The target was an excisionase from Hyphomonas sp., possibly just one domain of it: MDDVIERLERIERLLAEQAAQPRYLDTRQASELTGIATVTLERWRVDGEGPPYVKLGRLVKYRTTDLHEFMGARLFGST

The starting binder was a 114-residue nanobody: DVQLQESGGGLVQAGGSLRLSCAASGSVSDFFYMGWWRQAPGKEREFVARIFRSGVANLADSVKGRFTISIDSAENTLALQMNRLKPEDTAVYYCFARRDGSYWGQGTQVTVSS

Numbering runs sequentially along each chain and follows no antibody scheme. All structures and outcomes here were computed, not measured.

The site centred on a target loop, G48 to Y53. In the binder's CDR2, R50 hydrogen-bonded to that loop's backbone, F52 and V56 rested on target P52, N58 met target Y53, and R53 formed a salt bridge with target E69. F32 in CDR1 touched target A73. From the framework, W37 and F47 covered target G48, with F47 also reaching target D47, while D61 paired with target K55 near the binder's like-charged K64.

Round 1 tried F52->V and R53->P, replacing the ring on target P52 and the charge paired with target E69. Once these edits were made, the predicted interaction was badly undermined. No reliable binding pose emerged. Valine offers less surface, and proline cannot form a salt bridge and may distort CDR2, so either could have been responsible.

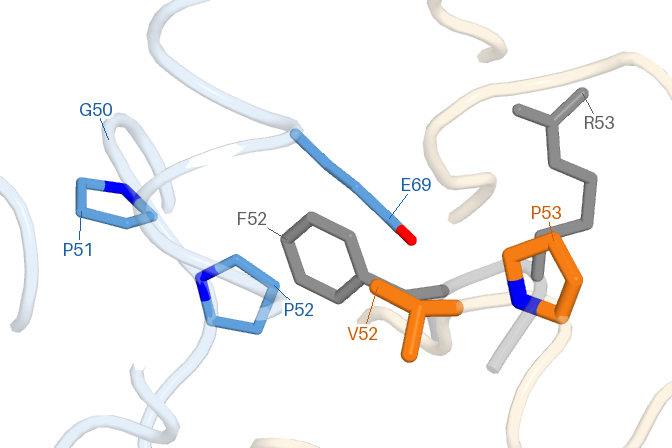
F52->V and R53->P near target P52 and E69, with old side chains gray, new ones orange and target residues blue. In every panel, a dashed line is a polar contact in that particular model; some don't hold up in repeat predictions, and the text doesn't count them.

Round 2 combined F32->Y and F52->P, changing the rings against target A73 and P52, respectively. Were the binder to take on this pair, the expected result would be a large loss of binding. The complex could not be modelled with confidence. Proline at 52 was a plausible cause, since it removes a flat packing surface and constrains the backbone.

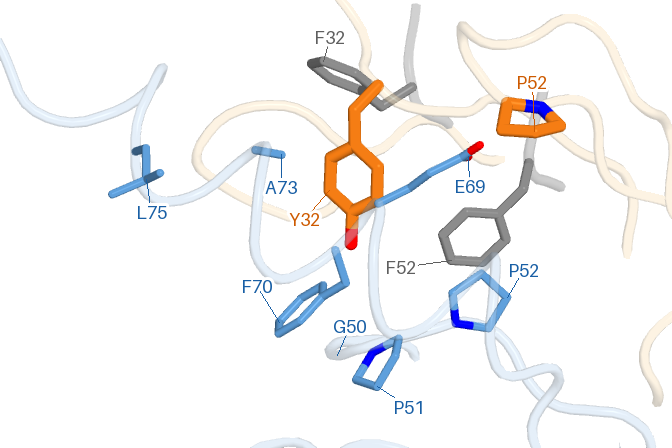
F32->Y and F52->P near target P52, F70 and A73.

Round 3 made N58->S and R98->L. N58 had lain against target Y53 and hydrogen-bonded to its backbone, while R98 in CDR3 only grazed target F76. As a variant of the best design so far, this was predicted to be a much weaker binder. Its placement was uncertain. Serine may be too short to keep the hydrogen bond, though the two edits were not separated.

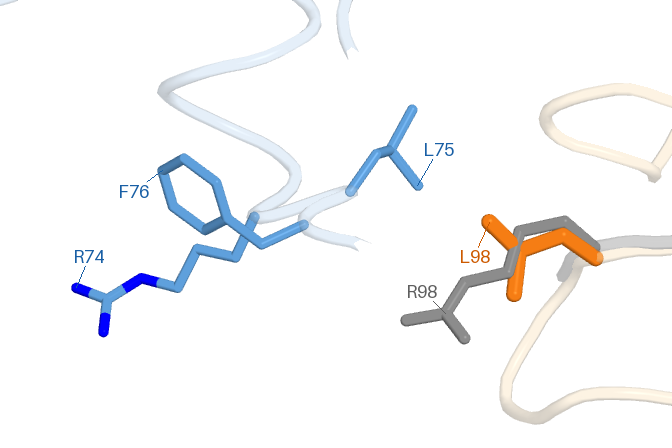
R98->L, overlaid on the earlier pose, near target R74, L75 and F76.

Round 4 paired the same R98->L with R50->Y. R50 had hydrogen-bonded to the backbone of target G48, E49 and G50. This variant lost much of its predicted affinity, and no dependable contacts could be assigned. A tyrosine hydroxyl probably cannot stand in for arginine's spread of hydrogen-bond donors.

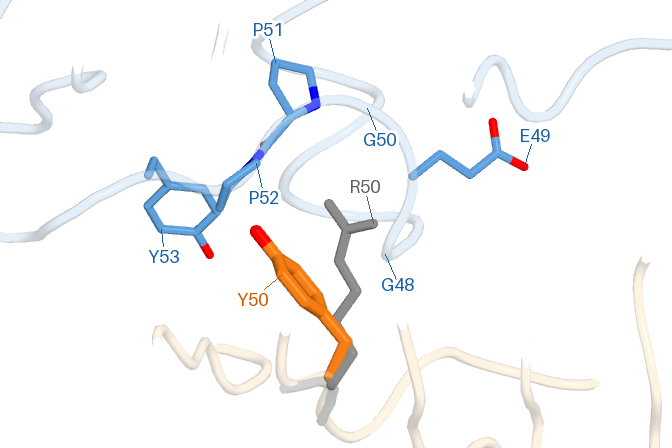
R50->Y, overlaid on the earlier pose, beside target G48 to Y53.

Round 5 brought F32->Y, Y33->H, R50->Q and F52->M. Binder Y33 had only brushed target G48, while the other three had engaged target A73, the loop backbone and P52. For this mutant, computed binding was sharply diminished. With no trustworthy pose, the cause was unclear, although glutamine's shorter reach and the missing ring at 52 were both candidates.

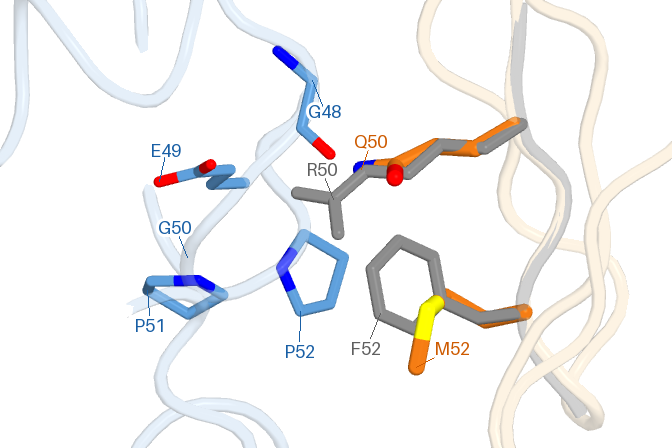
R50->Q and F52->M, overlaid on the earlier pose, beside target G48 to P52.

Round 6 tried R50->H and R53->T, replacing the arginines on the target's loop backbone and E69. Once both were changed, the modelled interaction was severely undermined, leaving no convincing arrangement of the chains. Both replacements are shorter and largely uncharged, so they probably could not maintain those polar contacts.

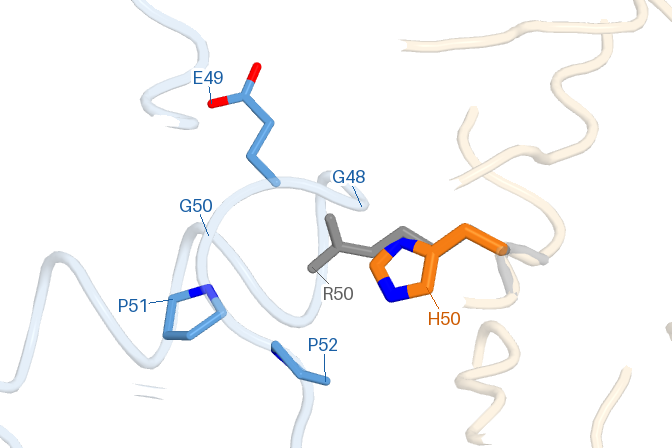
R50->H, overlaid on the earlier pose, beside target G48 to P52.

Round 7, still working from the starting design, made F32->Y and R99->T. F32 had touched target A73, and R99 in CDR3 had no consistent partner. With this pair taken on, the predicted result was an improvement in binding, and both edits were carried forward. Y32 settled against target F70 and L75, and T99 just reached L75, although binder R53 lost its salt bridge to target E69. Better hydrophobic packing may explain the gain, but removing the arginine could also have helped.

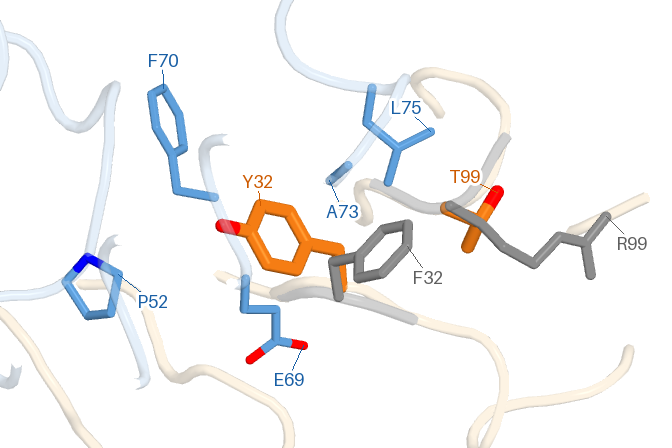
F32->Y and R99->T near target E69, F70, A73 and L75.

Round 8 made S54->N and V56->T in CDR2. S54 had made no lasting contact, while V56 rested on target P52. As a variant of the best design so far, this was a stronger predicted binder, and both edits were kept. N54 gained a hydrogen bond to target D66, and T56 stayed on target P52. Asparagine's extra reach probably helped, while threonine preserved valine's branched shape.

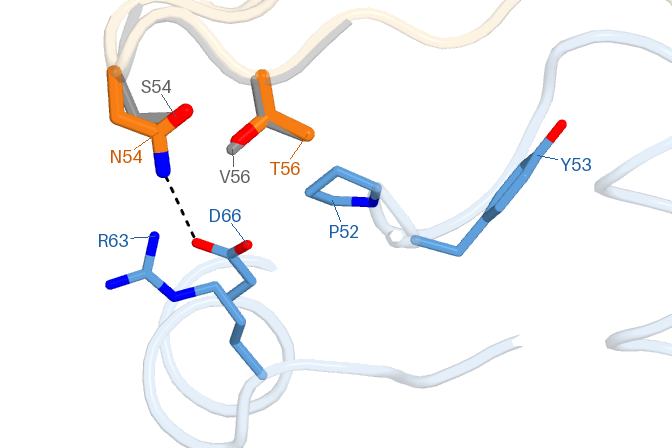
V56->T and S54->N near target P52, R63 and D66.

Round 9 tried Y32->A, Y33->T, F52->N and T99->V. By then Y32 lay against target E69 and T99 had no regular contact, while Y33 still skimmed target G48 and F52 covered target P52. The variant lost a great deal of predicted affinity and had no well-defined pose. Removing three aromatic rings probably stripped away too much packing surface.

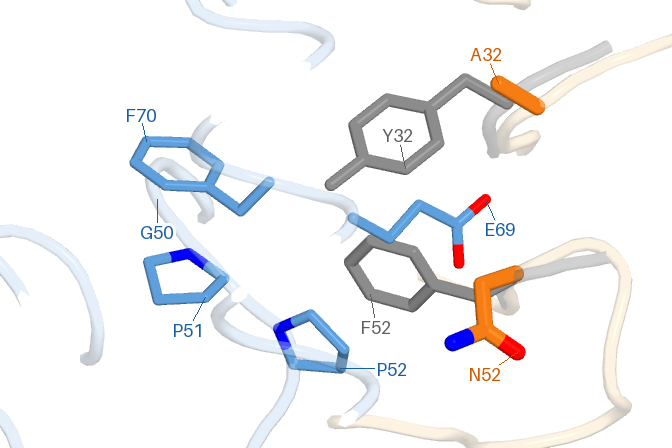
Y32->A and F52->N, overlaid on the earlier pose, near target P52, E69 and F70.

Round 10 combined Y32->G, Y33->V, N58->W and L59->K. The tyrosines had met target E69 and, faintly, G48. N58 had bonded to the backbone of target Y53, a residue that L59 just brushed. This mutant's computed binding was greatly diminished, and its contacts could not be trusted. Glycine may have loosened CDR1, or tryptophan may have crowded target Y53.

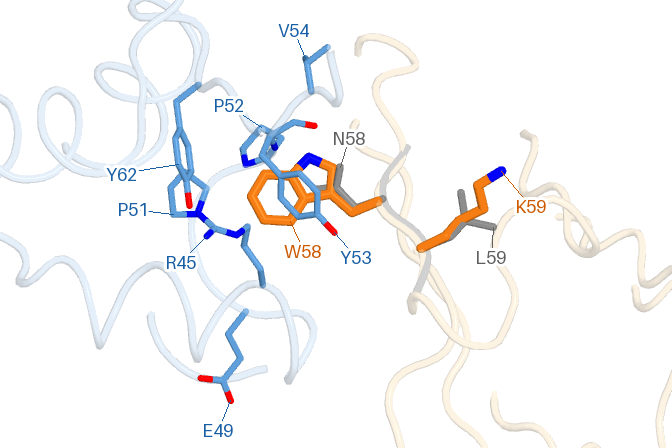
N58->W and L59->K, overlaid on the earlier pose, near target P52, Y53 and V54.

Round 11 made D30->E in CDR1 and D100->G in CDR3, where neither aspartate had a stable target contact. Once these edits were made, the predicted interaction was roughly preserved, and they were not adopted. E30 still had no partner, G100 grazed target S78, and binder K64 no longer sat near target K55. These changes were apparently too peripheral to matter, or they cancelled out.

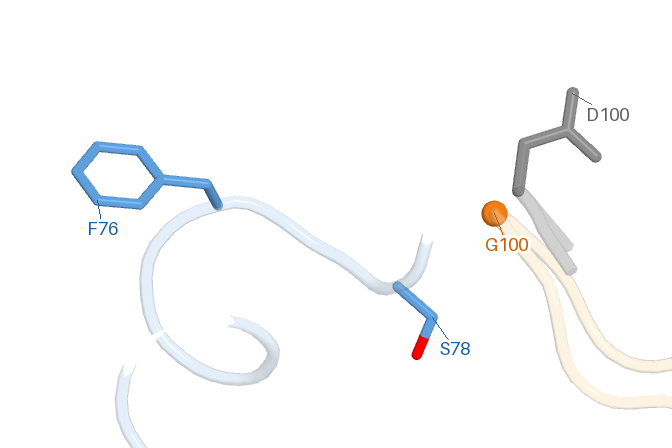
D100->G near target F76 and S78.

Round 12 tried R50->M and T56->S, at the positions contacting the target's loop backbone and P52. Were the binder to take these on, a major loss of binding would be expected. No credible complex was obtained. Methionine is long but lacks arginine's side-chain donors, and serine gives up a methyl group that may have helped cover target P52.

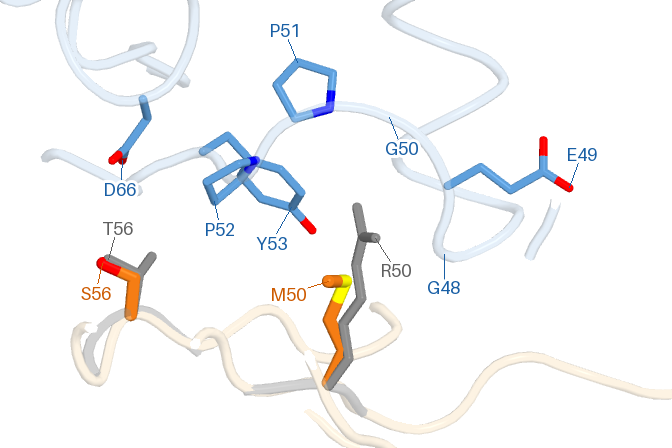
R50->M and T56->S, overlaid on the earlier pose, near target G48 to Y53 and D66.

Round 13 paired R50->T with R98->M. R50 had held the target loop, while R98 by then lightly touched target G77 and S78. Compared with the best design so far, this variant was a far weaker predicted binder, with its position unresolved. Threonine was probably too short to span the backbone groups that arginine had reached.

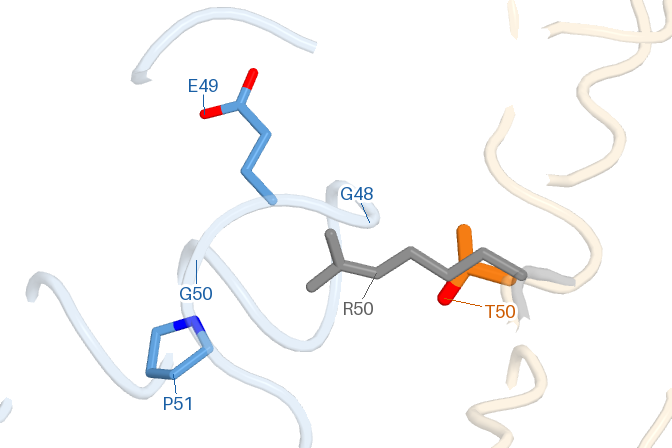
R50->T, overlaid on the earlier pose, beside target G48 to P51.

Round 14 changed the same two contacts with R50->K and R98->Q. This variant lost predicted affinity, plainly but less drastically than the other variants at position 50. K50 kept hydrogen bonds to the backbone of target G48, E49 and G50 and still lay against G48, but no longer against E49. Q98 grazed target G77. A long, positive donor seemed to preserve the pose, with the remaining loss perhaps due to lysine's lack of a flat guanidinium group, or to the edit at 98.

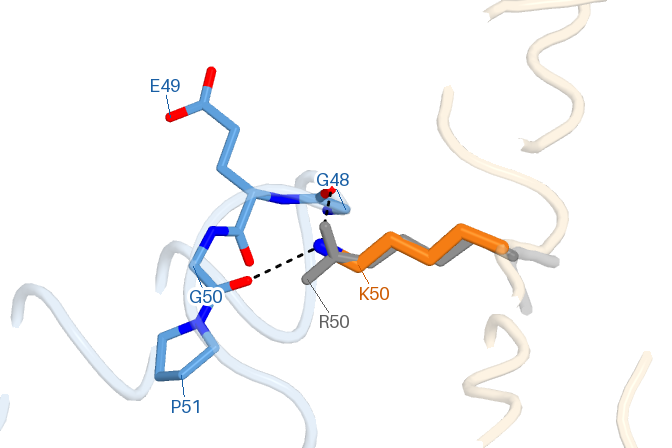
R50->K beside target G48 to P51.

Round 15 made D30->S, A57->I, L59->E and D100->S. The aspartates had no persistent contacts, and A57 and L59 only skimmed target Y53. For this mutant, computed binding was enhanced, and all four edits were kept. S30 remained without a partner, I57 and E59 still only skimmed target Y53, and S100 brushed target G77 and S78. Elsewhere, binder W37 gained a hydrogen bond to the backbone of target D47. The edited residues' contacts did not explain the gain, which may have come from a small shift in how the binder sat.

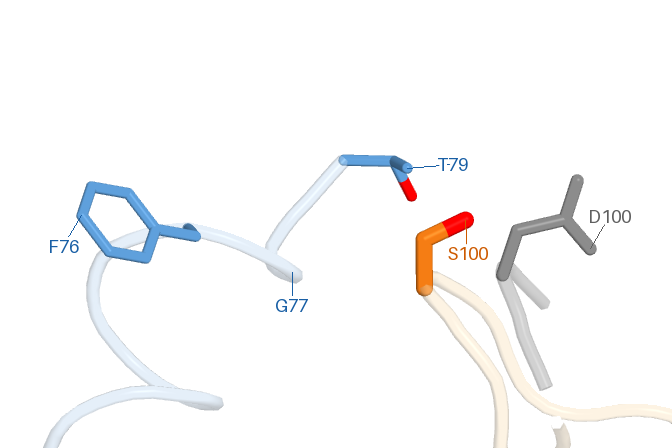
D100->S near target F76, G77 and T79.

Round 16 tried F52->L and R53->G. F52 had covered target P52, and R53 had by then regained its salt bridge with target E69. Once these edits were made, the predicted interaction was heavily undermined, and no clear binding mode remained. Leucine may fit against proline less well than a ring does, while glycine removes the charge and adds flexibility.

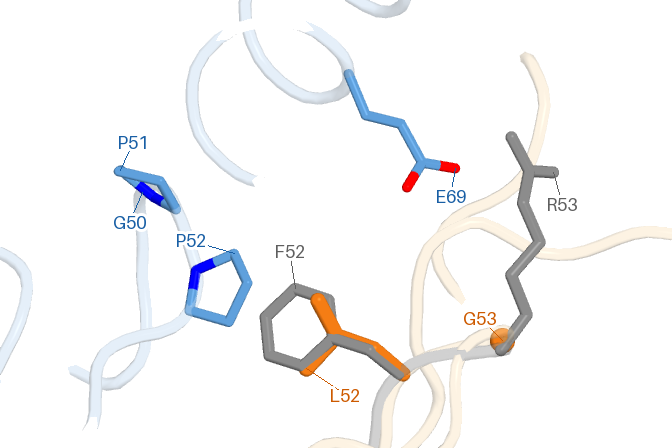
F52->L and R53->G, overlaid on the earlier pose, near target P52 and E69.

The best design overall came from round 15 and carried D30->S, F32->Y, S54->N, V56->T, A57->I, L59->E, R99->T and D100->S. It was predicted to bind far better than the start, although confidence in its interface was only moderate. Its sequence was: DVQLQESGGGLVQAGGSLRLSCAASGSVSSFYYMGWWRQAPGKEREFVARIFRNGTINEADSVKGRFTISIDSAENTLALQMNRLKPEDTAVYYCFARTSGSYWGQGTQVTVSS

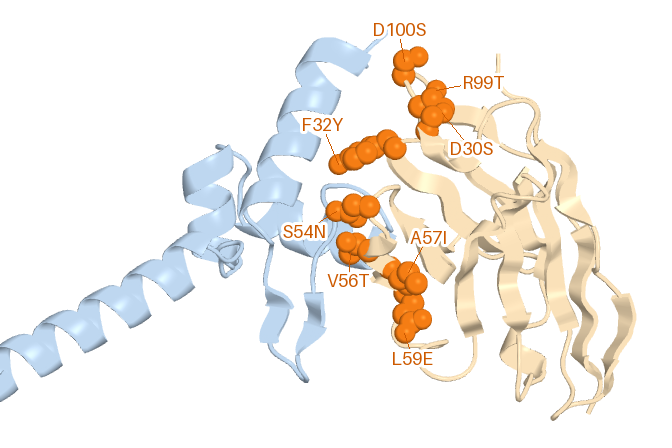
The whole final complex, with the target pale blue, the binder pale orange and side chains that differ from the start as orange spheres.

Against this target, the predictions favored a binder that held the backbone of target G48 to G50 with arginine at position 50. Around it, they favored an aromatic F52 on target P52, a positive R53 near target E69, and N58 hydrogen-bonding to the backbone of target Y53. Framework W37 and F47 covered target D47 and G48, and D61 paired with target K55, though none of those three was varied. Predicted gains came with edits around this core, including a tyrosine at 32 that ended up against target E69 and F70, an asparagine at 54 reaching target D66, and a threonine at 56 that rested on target P52 and, in the final model, hydrogen-bonded to target R63.

The predictions disfavored every variant that replaced binder R50, F52, R53 or N58, or removed a ring at 32 or changed Y33. Because edits always came in groups, each preference is an inference, but the pattern argued for keeping those rings and donors and exploring polar side chains at the rim.